Reading an antibody interface with ferrous iron transport protein A

The target is ferrous iron transport protein A from an Acidobacteriota bacterium: MTGEPGVSLTELRTGDKARLVSMNPEVELRLFGFGLFPGIEIELLQRFPSYIIRCERTEVALETSVASQVRVTVVR

The starting antibody Fv, numbered sequentially along each chain: VH: EVQLQQSGAELVKPGSSVKISCKTSGDTFTKYFINWVKQSHGKSLEWIGNIFPLIGFIRYNQKFKGKATLTVDKSSSTAYIQLNSLTSEDSAVYYCARAPLSGLYYSSNYKVYWGQGTTLTVSS VL: DIVMTQSPASLSASVGDTVTITCRASEFIGNYLTWYQQKQGGSPQLLVYAASNLADAVPSRFSGSGSGTQFSLKINRLQPEDFGTYYCQHTFYYTLAFGGGTKLEIK

Every structure here, and every gain or loss of affinity, is a computed estimate rather than a measurement.

Q: In the starting design, our first parent, heavy-chain F52 lies against target L29, F32 and F37, and heavy-chain F57 against target F37 and I40. What does F52→L/F57→L do to this CDR-H2 pair?

A: Predicted affinity decreases, so the parent stays. Heavy-chain L52 reaches only target F32, L57 has no lasting contact, and heavy-chain F33 and I55 lose target F37. The leucines keep the hydrophobic character but apparently cover this patch less well.

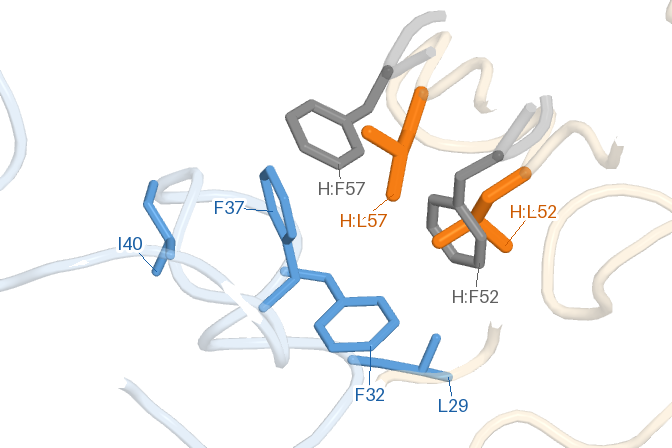
Heavy-chain F52→L/F57→L near target L29, F32, F37 and I40, with old side chains gray, new ones orange and target residues blue. Each close-up shows one of several predicted models, with close polar atoms joined by dashes; the text goes by what most predictions agree on, which may be fewer bonds.

Q: Light-chain Y94, in CDR-L3, rests on target P38. How does Y94→K fare?

A: It ranks far worse, with no reliably modelled complex. Aromatic rings stack well on proline, and a flexible, charged lysine is probably a poor substitute.

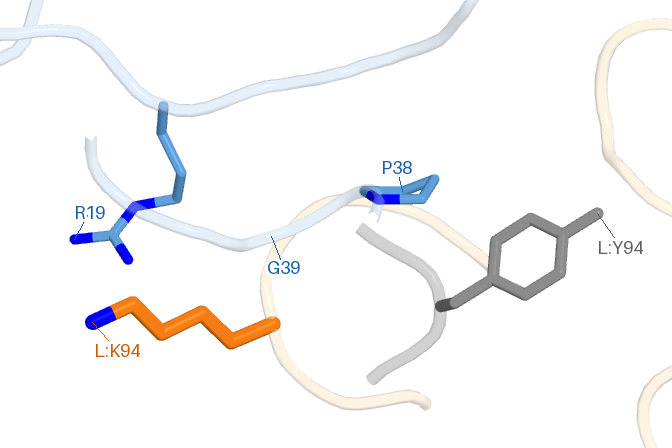
Light-chain Y94→K, laid onto the parent's pose, near target R19, P38 and G39.

Q: Heavy-chain F57 covers target F37 and I40, while light-chain G30, in CDR-L1, grazes target G3 and P5. What follows from heavy-chain F57→T/light-chain G30→T?

A: The pair is expected to hurt. Heavy-chain T57 only brushes target F32. Light-chain T30 meets target P5, but light-chain F28 and Y32 lose it. The missing ring or the rearranged loop could be responsible.

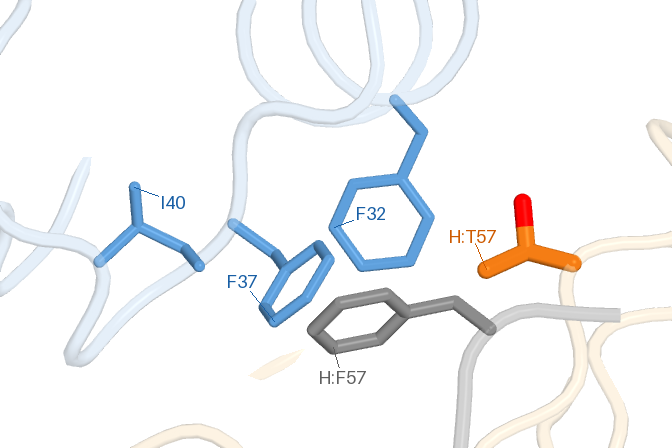
Heavy-chain F57→T beside target F32, F37 and I40.

Q: Light-chain Y93, in CDR-L3, lies across target R19, L20, V21 and G39 and hydrogen-bonds to target T73. Light-chain G30 skims the target's N-terminus. What about G30→L/Y93→F?

A: Predicted affinity decreases sharply, and the binding position becomes uncertain. Phenylalanine cannot make the hydroxyl's hydrogen bond, and leucine may crowd CDR-L1, but the two effects cannot be separated.

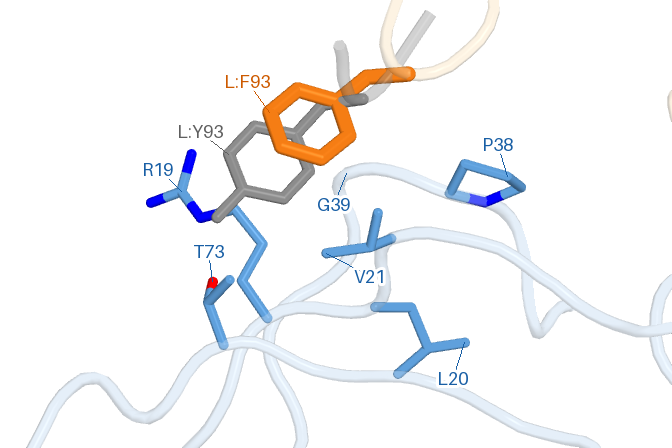
Light-chain Y93→F with target R19, L20, V21, G39 and T73.

Q: Heavy-chain R59, in CDR-H2, hydrogen-bonds to the backbone of target P38. Heavy-chain S102, in CDR-H3, touches target S22 and bonds to target E28 through both backbone and side chain. Where does R59→K/S102→Q land?

A: This mutant ranks far worse and yields no dependable structure. Both changes preserve polarity but alter reach, which may matter because hydrogen bonds need precise geometry.

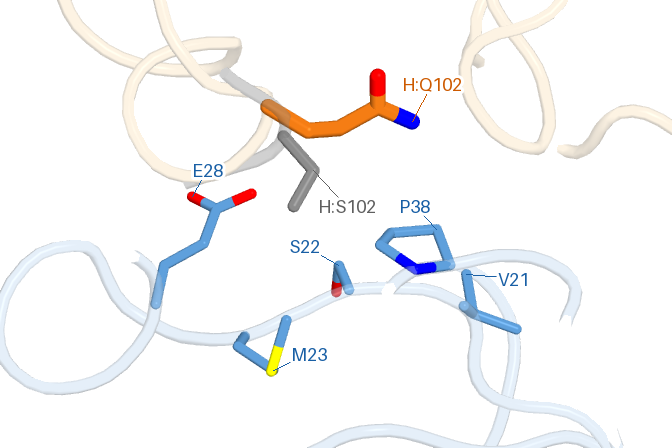
Heavy-chain S102→Q near target S22, M23 and E28.

Q: Heavy-chain I55, in CDR-H2, contacts target F37. Heavy-chain L101, in CDR-H3, sits against E28, L29 and F32 on the target's helix. What comes of I55→V/L101→P?

A: Predicted affinity increases, and this mutant becomes the parent. Heavy-chain V55 keeps target F37, while P101 keeps target E28 and F32 but gives up L29. The contacts do not explain the gain, though a more compact residue may fit the helix better.

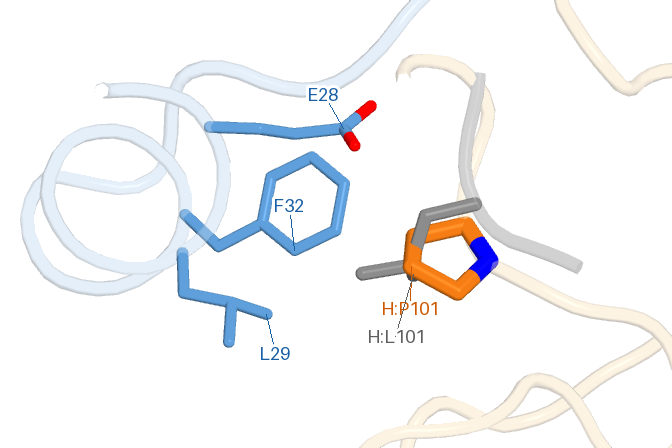
Heavy-chain L101→P against target E28, L29 and F32.

Q: Heavy-chain F57 still meets target F37 and I40, and light-chain Y93 still spans the target's R19–V21 strand and bonds to T73. What is the effect of heavy-chain F57→Y/light-chain Y93→S?

A: The changes are expected to hurt badly, and the model cannot place the antibody with confidence. One adds a hydroxyl by a hydrophobic patch and the other removes a broad contact, so either could be at fault.

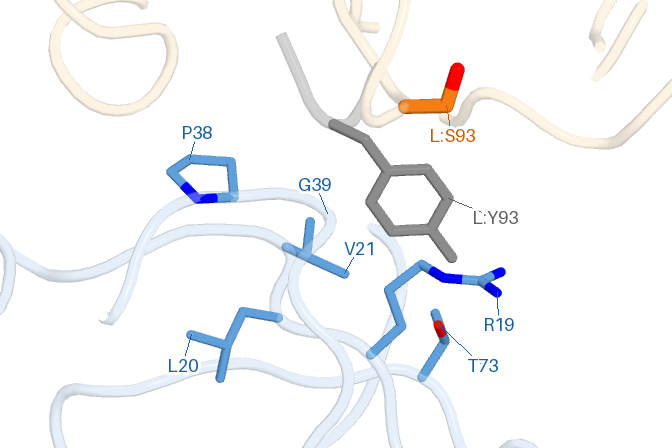
Light-chain Y93→S, laid onto the parent's pose, near target R19, L20, V21 and T73.

Q: Light-chain N31 shares a backbone hydrogen bond with target G3, and light-chain G30 brushes target G3 and P5. How does G30→D/N31→K compare?

A: It ranks worse. Light-chain D30 barely reaches target E4, a like charge, and K31 holds no steady contact. Light-chain F92 also loses target P5, and heavy-chain F52 loses target L29. Since the broken bond involved only backbone atoms, the loop or the target's tail has probably moved.

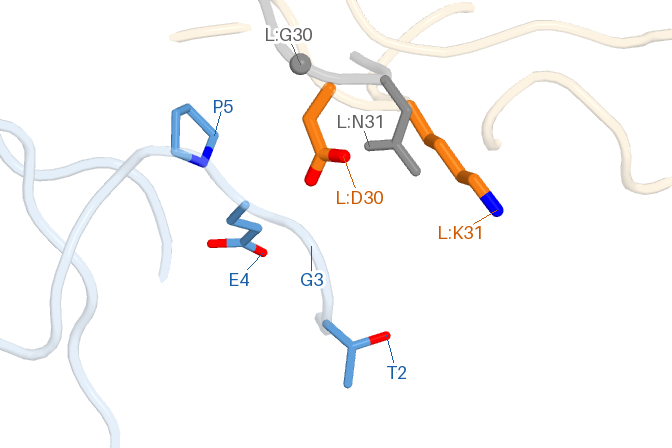
Light-chain G30→D/N31→K beside target G3, E4 and P5.

Q: Heavy-chain R59 bonds to the backbone of target P38, and heavy-chain L104, in CDR-H3, leans on target P25. What happens with R59→Y/L104→Y?

A: A large decrease in affinity is predicted, with no trustworthy binding arrangement. Losing arginine's hydrogen-bonding group or accommodating the bulky rings might explain it.

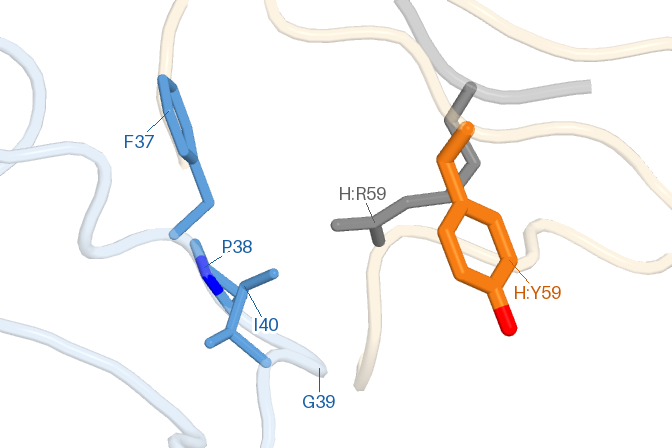
Heavy-chain R59→Y near target F37, P38 and I40.

Q: Heavy-chain F52 touches target L29, F32 and F37, and heavy-chain S102 hydrogen-bonds to target E28. What does F52→Y/S102→R bring?

A: The mutant ranks far worse. Heavy-chain R102 forms a salt bridge with target E28 and bonds to the backbone of target M23, but the antibody shifts. Heavy-chain Y52 retains only target F32, and heavy-chain K31, F33 and R59 lose target L29, F37 and P38, respectively. The new charge pair apparently cannot repay those losses.

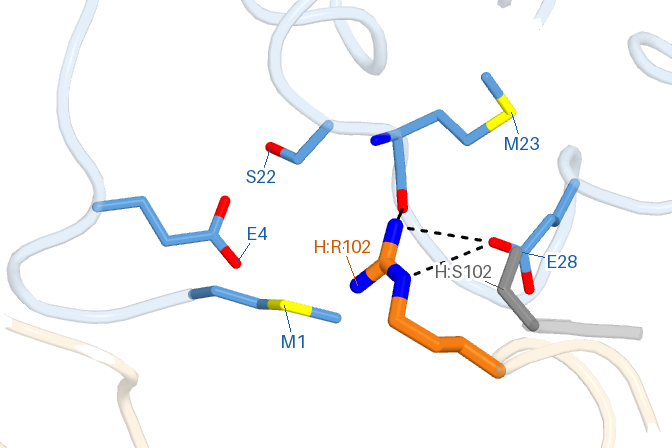
Heavy-chain S102→R near target S22, M23 and E28, with the parent laid onto the new pose.

Q: Heavy-chain P101 fits against target E28 and F32. How does P101→Y perform?

A: Predicted affinity decreases. The tyrosine touches only target F32, and the neighboring heavy-chain S102 loses its backbone bond to target E28. Light-chain contacts with target V21 and T73 also disappear. A large ring here probably pushes CDR-H3 out of place.

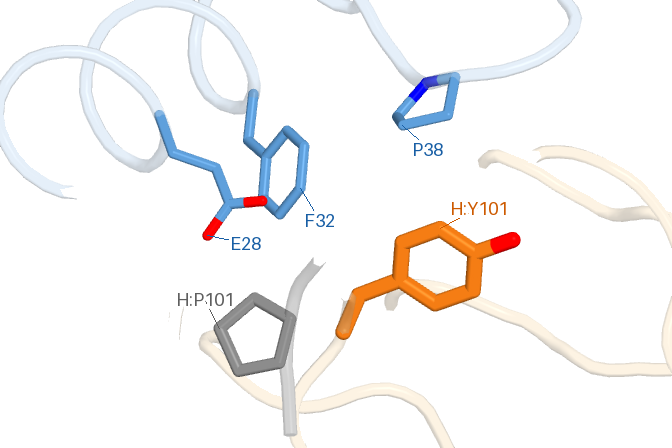
Heavy-chain P101→Y with target E28, F32 and P38.

Q: Heavy-chain S102 bonds to target E28, while light-chain Y93 contacts target R19–V21, G39 and T73. What results from heavy-chain S102→Y/light-chain Y93→G?

A: The pair is expected to help and becomes the parent. The antibody settles into a new position, where heavy-chain Y102 keeps the backbone bond to target E28 and packs against target F32 and P38. Light-chain G93 bonds backbone to backbone with target P38, and light-chain Y32 bonds to the backbone of target V21. Heavy-chain F52 and V55 lose target F37, and heavy-chain K31 loses target L29. Removing one ring may make room for an arrangement that suits the other, but neither change was tested alone.

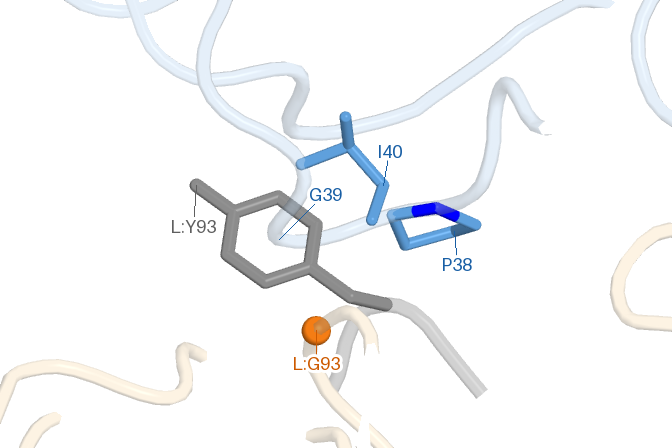
Light-chain Y93→G near target P38, G39 and I40, with the previous parent laid onto the new pose.

Q: Heavy-chain L54, in CDR-H2, makes only glancing contact with target L29. What does L54→A do?

A: It ranks better and is carried forward. The alanine has no steady contact, but heavy-chain K31 regains target L29. Trimming a little-used side chain may let its neighbors approach the helix.

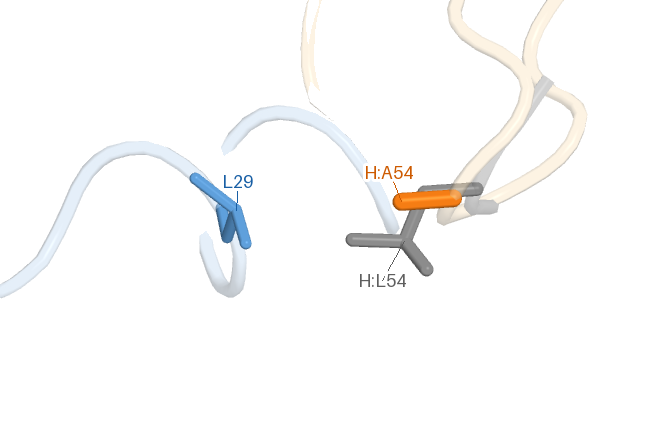
Heavy-chain L54→A beside target L29.

Q: Heavy-chain F52 now rests on target L29 and F32. How does F52→L fare by itself?

A: It is expected to hurt. Leucine touches the same residues, but heavy-chain P101 loses target F32. The cost may lie in how leucine's shape alters nearby packing.

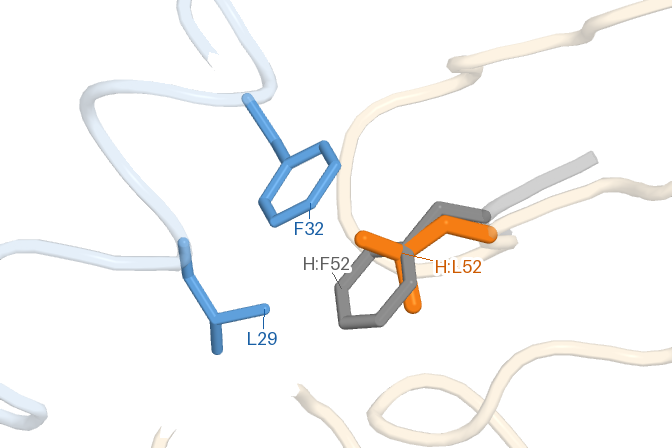
Heavy-chain F52→L against target L29 and F32.

Q: Heavy-chain F52 contacts target L29 and F32, and heavy-chain P101 also contacts target F32. What is the outcome of F52→V/P101→G?

A: Predicted affinity increases, and both changes are kept. Heavy-chain V52 packs against target F32 and F37, G101 just grazes target E28, and heavy-chain A54 and V55 pick up target L29. Less bulk may let the helix sit closer to CDR-H2, though the credit belongs to the pair.

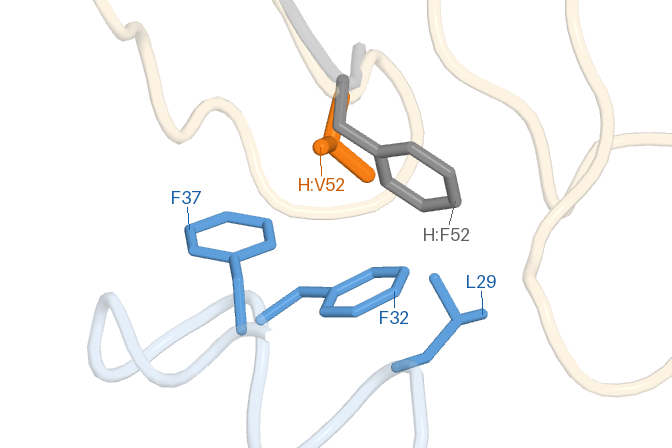
Heavy-chain F52→V with target L29, F32 and F37.

This last mutant is the best overall, ranking far better than the start, with a confidently modelled interface. It carries heavy-chain F52→V/L54→A/I55→V/L101→G/S102→Y and light-chain Y93→G: VH: EVQLQQSGAELVKPGSSVKISCKTSGDTFTKYFINWVKQSHGKSLEWIGNIVPAVGFIRYNQKFKGKATLTVDKSSSTAYIQLNSLTSEDSAVYYCARAPGYGLYYSSNYKVYWGQGTTLTVSS VL: DIVMTQSPASLSASVGDTVTITCRASEFIGNYLTWYQQKQGGSPQLLVYAASNLADAVPSRFSGSGSGTQFSLKINRLQPEDFGTYYCQHTFGYTLAFGGGTKLEIK

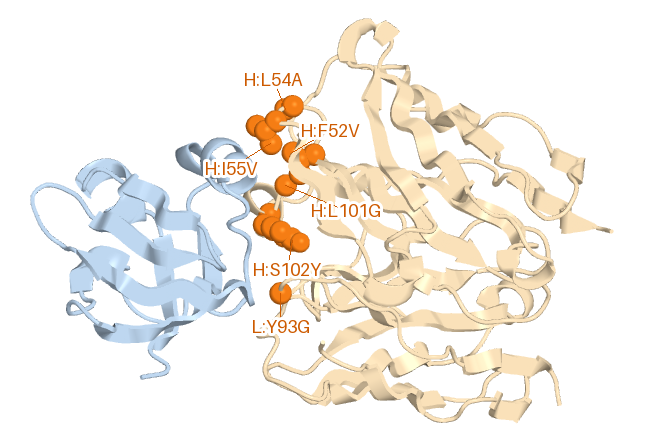
The final complex, with the target pale blue, the antibody pale orange and side chains that differ from the start as orange spheres.

The predictions favor close hydrophobic packing over target L29, F32 and F37. Compact side chains at heavy-chain 52, 54 and 55 supply it, alongside the rings of heavy-chain F33 and F57. They also favor a small residue at heavy-chain 101, and tyrosine at heavy-chain 102 paired with glycine at light-chain 93. In that arrangement, heavy-chain Y102 covers target F32 and P38, the backbones of heavy-chain Y102 and G103 bond to target E28, and light-chain G93 bonds to the backbone of target P38. Light-chain Y32 and F92 also surround target P38, while light-chain Y94 reaches target I40 and bonds to target E56.

The clearest changes to avoid, each predicted to hurt on its own, are lysine at light-chain 94, tyrosine at heavy-chain 101 and leucine at heavy-chain 52. Replacing heavy-chain F57, heavy-chain R59 or light-chain G30 also ranks worse every time, though always alongside another change. Overall, the predictions favor a snug fit and backbone hydrogen bonds over added charge.